Interviewer: The target is ribosomal RNA small subunit methyltransferase J from Gammaproteobacteria.

Its sequence is: MSEQSSTLKFFQWQQAPLSIIELTEKFDWQQVNHQPTDELHALFEDDQLKLTIDGKTKISVDFAGGANAHRQKFGGGKGQAVAKAVGLNKGATPTVLDATAGMGKDAFVLASLGCKMTLVERQVPVYLMLEDGFRRALQSEELPWFSERMTVINNSSQNALQTAIDNKDEYDVVYLDPMFPHREKSAAVKKDMAIFQQFVGTDNDADELLPLAMQVATKRVVVKRPDYAPFLNGQTPSTQIKTKKNRFDVYVKAAMK

The starting minibinder is: MDFDLEFFDGFNFEFKGKSYSPLDFNVNPDDGSVEVDPDVDISQDDAEEVVRTFQEILNEIFN

Here is the predicted structure of the unmutated complex.
Amino acid sequence: MSEQSSTLKFFQWQQAPLSIIELTEKFDWQQVNHQPTDELHALFEDDQLKLTIDGKTKISVDFAGGANAHRQKFGGGKGQAVAKAVGLNKGATPTVLDATAGMGKDAFVLASLGCKMTLVERQVPVYLMLEDGFRRALQSEELPWFSERMTVINNSSQNALQTAIDNKDEYDVVYLDPMFPHREKSAAVKKDMAIFQQFVGTDNDADELLPLAMQVATKRVVVKRPDYAPFLNGQTPSTQIKTKKNRFDVYVKAAMK
Amino acid sequence: MDFDLEFFDGFNFEFKGKSYSPLDFNVNPDDGSVEVDPDVDISQDDAEEVVRTFQEILNEIFN
């Protein structure tokens, strides 16, 4: 794992709550008093941990402040599709390991529907934005269920799954949303494929998650794919649930209830 | 490197104090051109800057 991507300069760190400061210190982020230019860095503003390069474009993870935006997206077909994929339409509220959590959007939707979610995120800057998003969500009166249903850990997907196997930890569902390489249709896309594979690992690395996930899950493994992507690990799913640009490939081991 | 922005639609995404979704922008994979949903209040020049800098942020996080 590259250590370079986990350490950032942190501007306006004095405005952050102690819990965020301590987390960034754990990962050796460098507290600075002048905003960096032309490099990725973190800043704390508007009660949020944000990442930026130029100070104009900024990203963050926000569950509480964006609750209406999440509800709008949740009220569309995507919320119904992911719920069906994990088996919620059968009256179950499963435990779910989201082994490739990313920004936690799908995990948040599932938790809002009753699932108990454990999120695994490998990239330290994303993990810290998730922790900051958790901090704000835990303070929200609109999300009273959050503390009981959302947990995040910083680990690779492979290590988290292997640890669950070694410890005989079980989840009703394992959820995978691995990054898929860019489409192979153009010369520009093909030139970027080697860089993208270095970025997310090879297709083989993502493929190797499926056998591990199948050992951990007691009921099903759910894999989110772009609509053009092949089946993960070349394995045909039990069923699929399609949306406009994505699908959920479902690998059933047992009934949910 | 150009990422498929749909993978990152869970980020809050802001530019000059305004919030956007990665799904507001459609990046043509063949030539990298940026198309913006007509309902999104942003100029073409700003949309291209936002997509470029978002891609740079992603490359630095995942590099």
């Amino acid at each position: 794992m590259s250590e370079q991507s986990s350490t950032l300069k942190f501007f306006q760190w004095q405005q952050a709550p102690l819990s965020i400061i301590e987390l960034t210190e754990k990962f050796d982020w460098q507290q600075v008093n002048h905003q960096p230019t032309d490099e990725l860095h973190a800043l704390f503003e508007d009660d949020q941990l944000k990442l930026t390069i130029d100070g104009k474009t900024k990203i963050s993870v926000d569950f509480a402040g964006g609750a209406n935006a999440h509800r709008q997206k949740f009220g569309g077909g995507k919320g119904q599709a992911v719920a069906k994929a994990v088996g919620l339409n059968k009256g179950a509220t499963p435990t779910v390991l989201d082994a490739t959590a990313g920004m936690g959007k799908d995990a948040f939707v599932l938790a809002s529907l009753g699932c108990k979610m454990t999120l695994v995120e490998r990239q330290v800057p994303v993990y810290l934005m998730l922790e900051d998003g958790f901090r704000r969500a835990l303070q929200s009166e609109e999300l009273p269920w959050f503390s009981e249903r959302m947990t995040v850990i910083n680990n690779s997907s492979q290590n988290a799954l292997q640890t669950a196997i070694d410890n005989k930890d079980e989840y009703d569902v394992v959820y995978l949303d691995p990054m898929f390489p860019h489409r192979e249709k153009s010369a520009a896309v093909k030139k970027d494929m080697a860089i993208f594979q270095q970025f997310v690992g090879t297709d083989n690395d993502a493929d190797e998650l499926l056998p591990l996930a199948m050992q951990v899950a007691t009921k099903r493994v759910v894999v989110k794919r772009p609509d053009y992507a092949p089946f993960l690990n070349g394995q045909t799913p039990s069923t699929q649930i399609k949306t406009k640009k994505n699908r959920f490939d479902v690998y059933v081991k047992a009934a949910m209830k | 490197m150009d990422f498929d922005l749909e993978f990152f639609d869970g980020f809050n995404f802001e530019f000059k104090g305004k919030s956007y979704s990665p799904l507001d922008f459609n990046v043509n994979p063949d030539d990298g051109s940026v198309e913006v949903d007509p309902d999104v209040d942003i100029s073409q020049d700003d949309a291209e800057e936002v997509v470029r800098t978002f891609q740079e942020i992603l490359n630095e996080i995942f590099n």

All structures and binding outcomes here are computed predictions, with nothing measured in an assay.

What does E14W+P29Q do to the binder?

Designer: E14 forms a salt bridge with target K50 but lies near the target's acidic E45 and D46, while loop residue P29 only grazes the target. Computed binding is essentially unchanged. W14 keeps the backbone hydrogen bond to target K58, lies against Q48, K50 and I59, and hydrogen-bonds to S60, perhaps offsetting the lost bridge. The starting design remains our template.

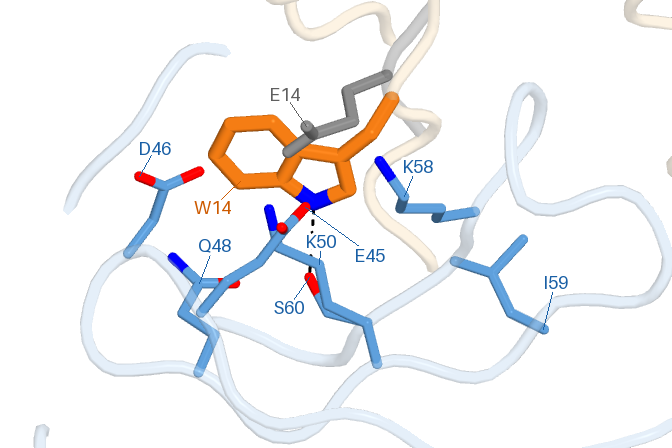
E14W is shown with the old side chain in gray, the new one in orange, and target residues including Q48, K50, K58 and S60 in blue. Here and below, any dashes link polar atoms that lie close in one sampled model; a bond that most other predictions lack is treated as absent in the text.

Interviewer: What about D2L?

Designer: D2 sits in the opening loop, just brushing target H182. This mutant comes out ahead in the prediction and becomes the template. Leucine hardly engages H182 either, though binder V50 now meets target T57, and binder F62 meets target V126. Shedding a charge or adding nonpolar surface may help, but the local contacts don't explain the gain.

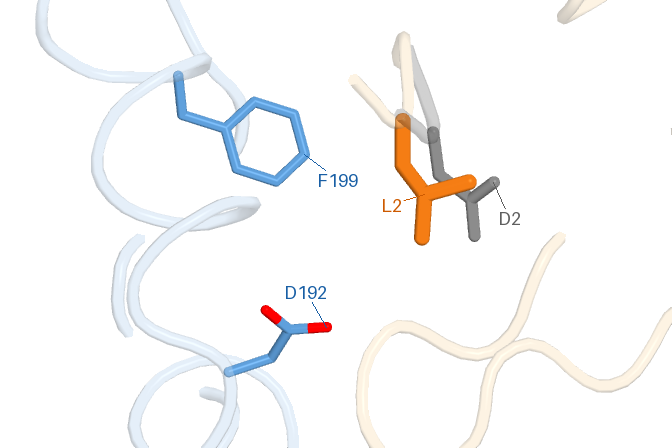
D2L is shown with target D192 and F199.

Interviewer: How does D9L+K16R fare?

Designer: Both are loop positions. D9 makes a salt bridge with target K105, and K16 bonds through its backbone to target K56. Computed binding goes down. L9 still touches K105 but cannot pair with its charge, while R16 keeps the backbone bond and puts a positive charge close to K56. Either substitution could be responsible.

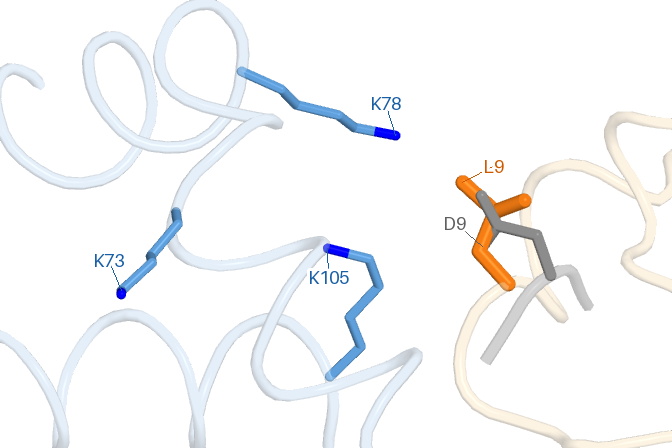
D9L appears with target K73, K78 and K105.

Interviewer: And L2Y?

Designer: L2 has only a glancing contact with target H182. The prediction is level with the template, so leucine stays. Tyrosine is just as marginal there, which suggests that replacing aspartate matters more than the shape of the uncharged replacement.

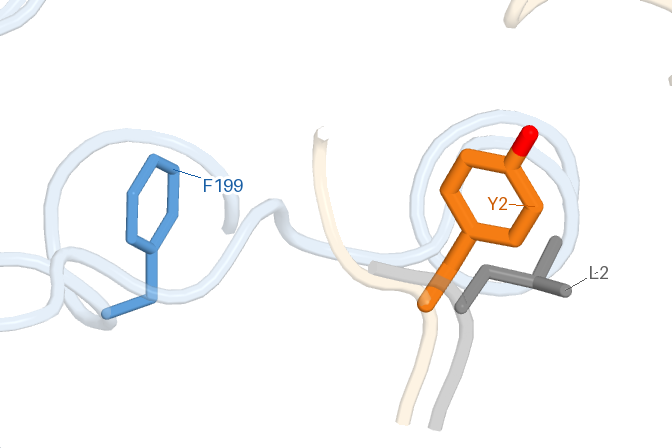
L2Y appears with target F199.

Interviewer: What happens with D9M?

Designer: This replaces the aspartate paired with target K105, now as a single substitution. The mutant comes out behind in the prediction. Methionine rests against K105 without a salt bridge, and binder K16 loses its hold on target K56. Both nonpolar replacements point to the negative charge as the useful feature at position 9.

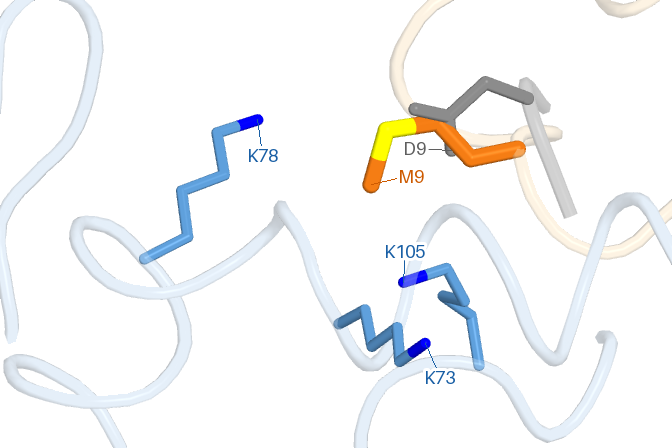
D9M is drawn with target K73, K78 and K105.

Interviewer: What does F15E do?

Designer: F15, on the binder's first strand, lies against target K56 and T57. Computed binding goes down sharply. Glutamate hydrogen-bonds to T57, but the ring's packing is gone, as is the backbone bond between binder K16 and target K56. The ring probably holds this end of the strand in place, which a polar contact cannot do.

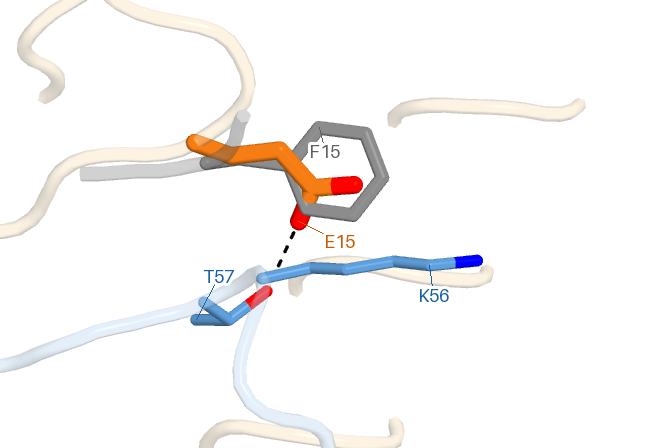
F15E is shown beside target K56 and T57.

Interviewer: And F8D?

Designer: Loop residue F8 nestles against target M103 and M179. This one falls far behind in the prediction. Aspartate finds no lasting partner, the binder shifts, and its F11 loses target M129. The methionines offer a nonpolar surface that likely suits an aromatic ring and gives a carboxylate nothing in return for shedding water.

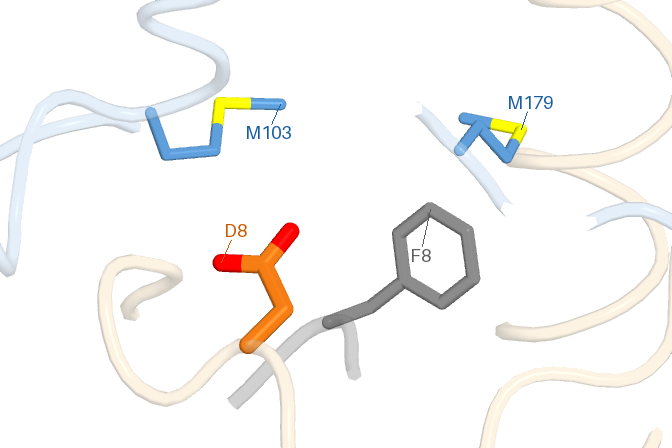
F8D is drawn with target M103 and M179.

Interviewer: How about F3Q+N12S?

Designer: F3 in the opening loop contacts target M179, and N12 on the first strand pairs with the backbone of target S60. Computed binding goes down. S12 preserves that pairing, whereas Q3 has no persistent contact, and binder K16 lets go of target K56. Losing the ring is a plausible cause, but the pair doesn't isolate it.

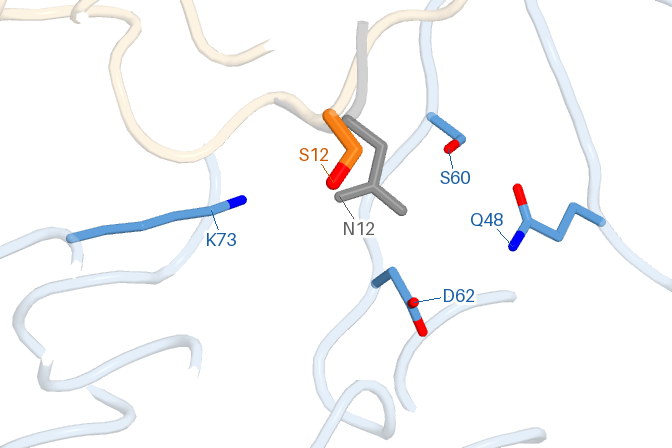
N12S appears with target Q48, S60, D62 and K73.

Interviewer: What comes of M1W+I61H?

Designer: M1 touches target F199, and I61, on the binder's helix, sits against target L51 and Q123. The mutant comes out far behind in the prediction. It cannot be placed reliably on the target, so its contacts can't be read. A more polar histidine may suit L51 poorly, or tryptophan may be too bulky.

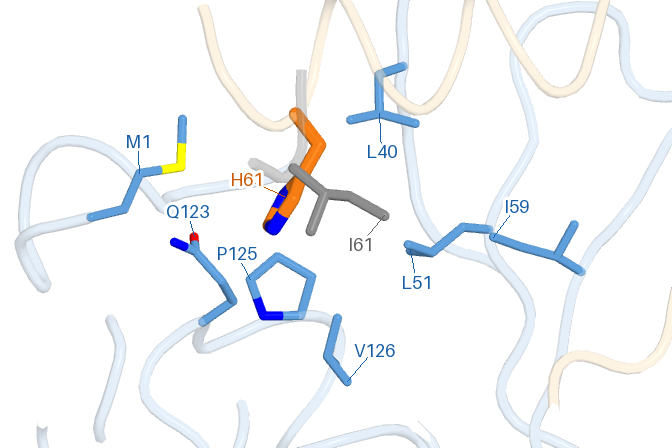
I61H is shown among target residues including L40, L51, I59, Q123 and V126.

Interviewer: What about N12G?

Designer: N12 holds target S60 through a backbone hydrogen bond. Computed binding holds steady, and the template stays. Glycine makes the same bond, so the asparagine side chain seems dispensable. That adds some suspicion to F3Q in the earlier pair.

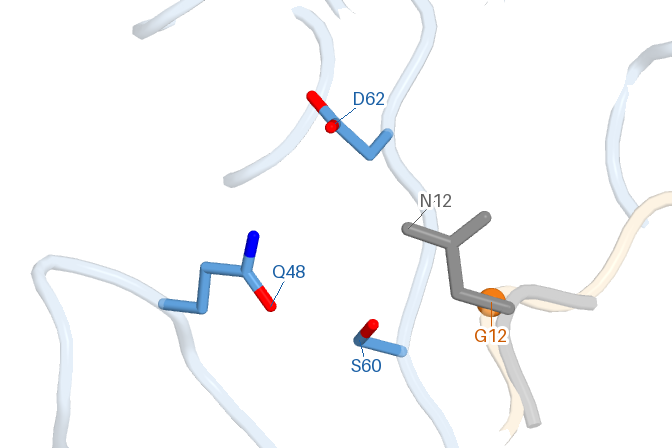
N12G is drawn with target Q48, S60 and D62.

Interviewer: And N12R+N26K?

Designer: N12 has that bond to target S60, while N26, on the third strand, has no stable contact with the target. Computed binding goes up, and both substitutions enter the template. R12 keeps the backbone bond and K26 stays unengaged, but the binder repositions. Its D4 pairs with target K245, and its L5 and F7 reach target F196 and F199, while its F3 and F8 leave target M179. The added positive charge may favor this placement, though neither substitution can be credited alone.

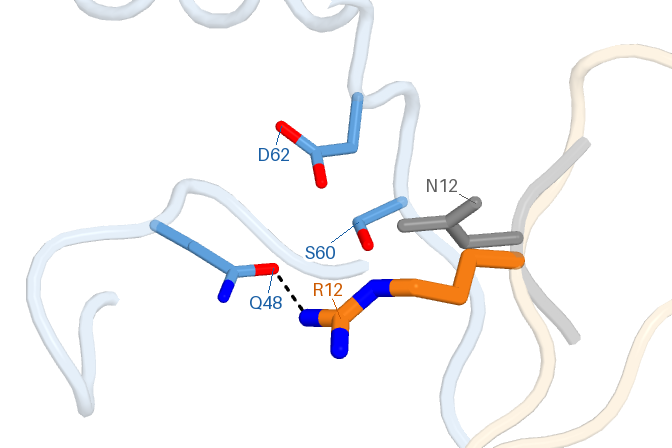
N12R is shown with target Q48, S60 and D62.

Interviewer: How does F11Q+G32S compare?

Designer: Loop residue F11 fills a nonpolar patch formed by target I59, V61, M103 and M129. G32, on the fourth strand, skims target M193. The prediction puts this mutant far behind. Q11 retains I59 and M103 and bonds to the backbone of target S60, but loses V61 and M129, and the binder shifts. S32 makes no lasting contact. Putting an amide into that greasy patch is the likelier cause, although the two changes aren't separated.

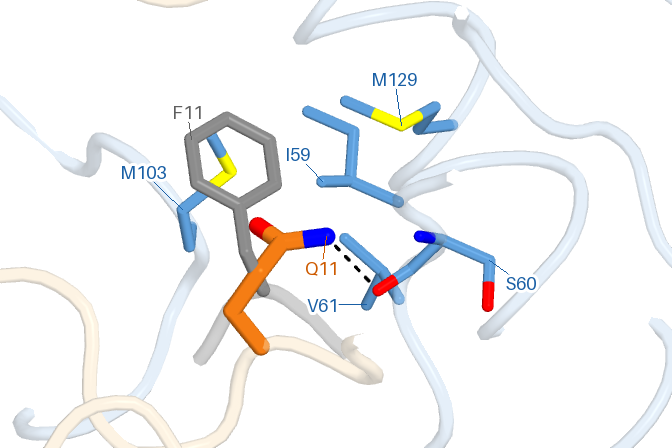
F11Q appears with target I59, S60, V61, M103 and M129.

Interviewer: What does E14T+N59L give?

Designer: E14 bridges to target K50 near the target's E45 and D46, and helix residue N59 touches target I195. There is no real change in computed binding, and neither is kept. T14 hydrogen-bonds to K50 and retains the backbone bond to target K58, while L59 still meets I195. Losing an attraction and a repulsion together at position 14 may roughly cancel.

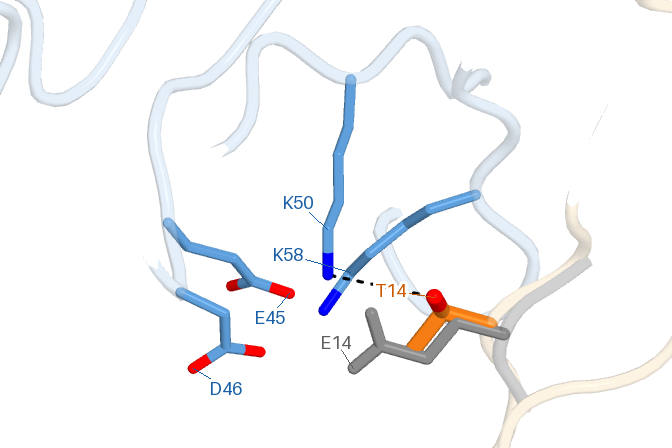
E14T is drawn with target E45, D46, K50 and K58.

Interviewer: And E49R+E60D?

Designer: Both lie on the helix. E49 forms a salt bridge with target K56 but sits close to target D54, and E60 leans on target L40. The mutant ties with the template in the prediction and isn't adopted. R49 merely brushes target T57, and D60 still reaches L40. With both charges nearby, the original bridge may be worth little overall.

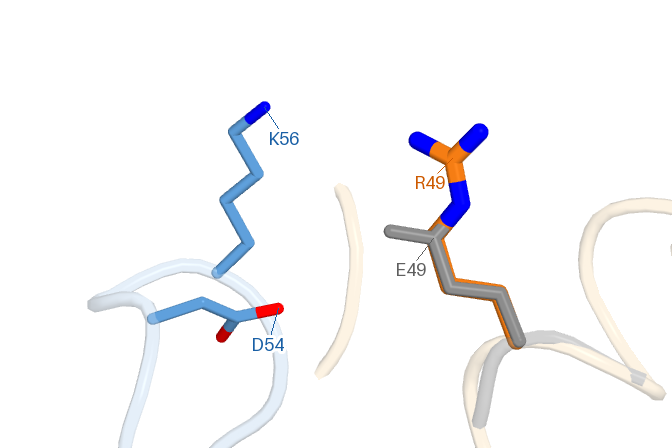
E49R is shown with target D54 and K56.

Interviewer: What happens with G10P?

Designer: Loop residue G10 lightly contacts target S60, V61, D62 and M103. Computed binding stays about the same, so glycine remains. P10 adds a backbone hydrogen bond with D62 and settles against target F63 and M103. The contacts don't explain why this brings no benefit.

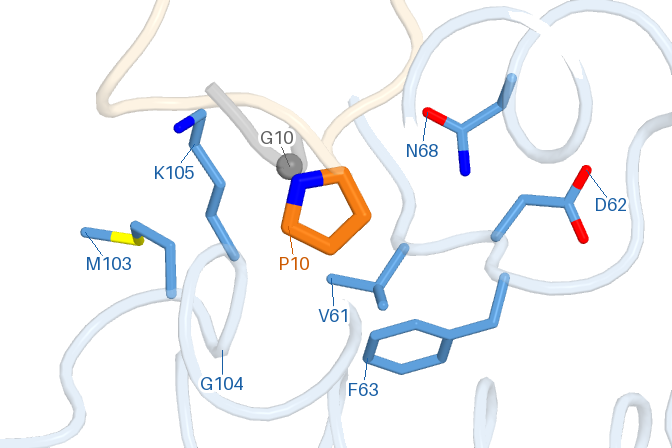
G10P appears among target residues including D62, F63 and M103.

Interviewer: How about F13I?

Designer: F13, on the first strand, rests against target I59. The mutant comes out ahead in the prediction and becomes the template. Isoleucine itself only skims target T57, K58 and I59, but the binder moves. Its F8 regains target M179, and its D9 and R12 form salt bridges with target K105 and D62, respectively. The contacts its D4, L5 and F7 gained earlier are lost. The smaller, beta-branched side chain suits a strand and may let its neighbors seat better.

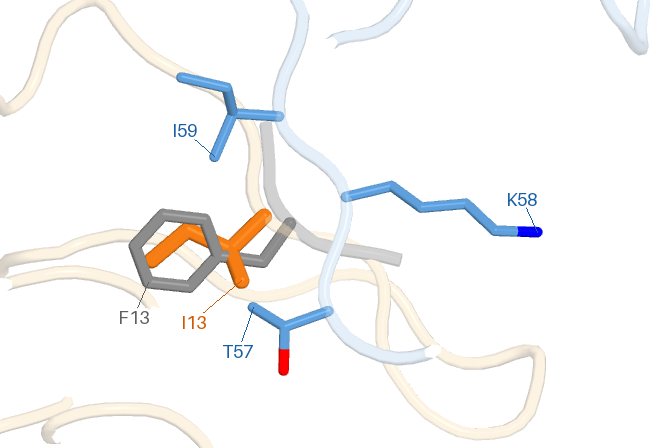
F13I is drawn with target T57, K58 and I59.

Interviewer: And D31E?

Designer: D31 lies in a loop with no sustained target contact. The prediction hardly moves, and the template stands. Glutamate is equally unengaged, as seems reasonable for a conservative change outside the interface.

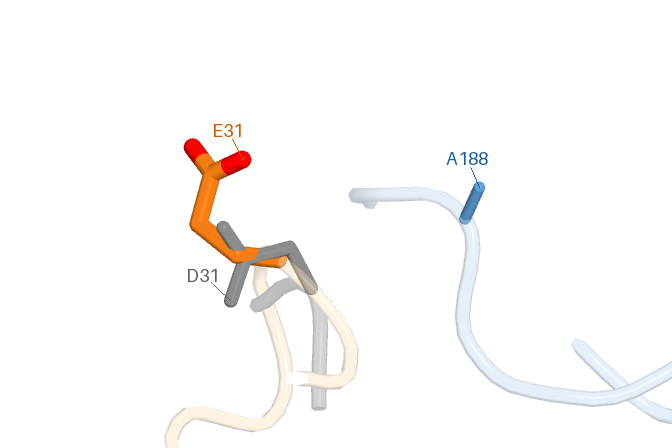
D31E is shown with target A188.

Interviewer: What does E14T do by itself?

Designer: E14 still has its salt bridge to target K50, its acidic neighbors and its backbone bond to target K58. Computed binding is about even, so glutamate stays. Threonine keeps only the backbone bond. Every variant at this position shares that bond, suggesting it matters more than the side chain.

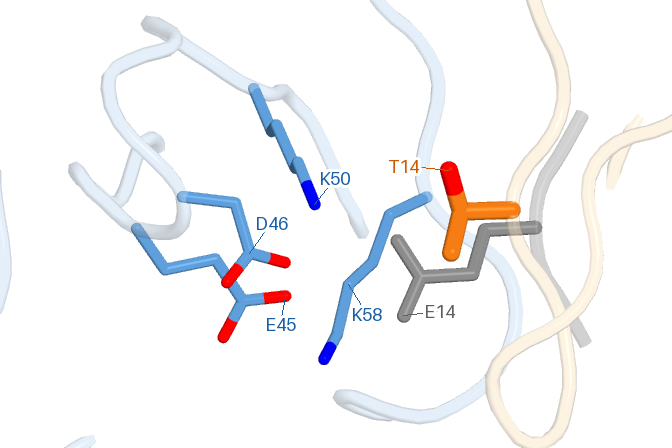
E14T appears with target E45, D46, K50 and K58.

Interviewer: Which design is best overall?

Designer: The one carrying D2L+N12R+F13I+N26K. It comes out far ahead of the start in the prediction, with a confidently modelled interface.

Its sequence is: MLFDLEFFDGFRIEFKGKSYSPLDFKVNPDDGSVEVDPDVDISQDDAEEVVRTFQEILNEIFN

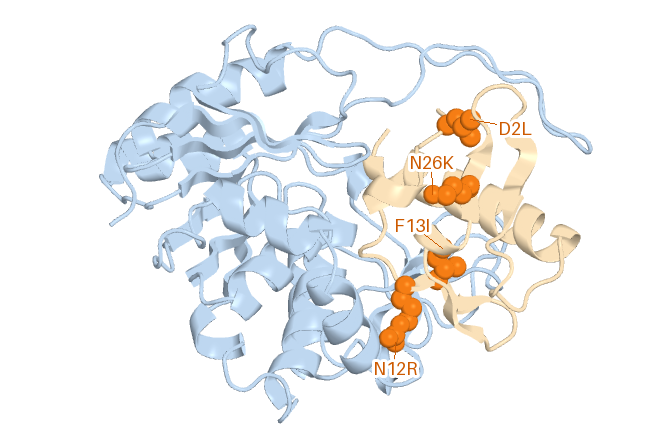
The whole final complex is shown with the target in pale blue, the binder in pale orange and the side chains that differ from the start as orange spheres.

Interviewer: So what does this target want from a binder?

Designer: The predictions favor large nonpolar anchors around a paired strand: binder F8 against target M103 and M179, binder F15 against target K56 and T57, and probably binder F11 in the patch of target I59, V61, M103 and M129. They also favor an acidic residue at binder position 9, facing target K105. On the helix, binder F54, I57, I61 and F62 cover a surface including target L40, L51, I59 and V126, though their individual worth isn't established.

Binder positions 12 and 14 pair with the target's backbone and tolerate varied side chains. Position 13 does better with isoleucine than phenylalanine, position 2 prefers leucine or tyrosine to aspartate, and R12 and K26 are favored as a pair.

The predictions argue against making the aromatic anchors polar or charged, or removing the charge at position 9. They also suggest caution at binder M1, F3 and I61, where the evidence comes only from paired substitutions. Extra contacts alone are no guarantee that computed binding goes up.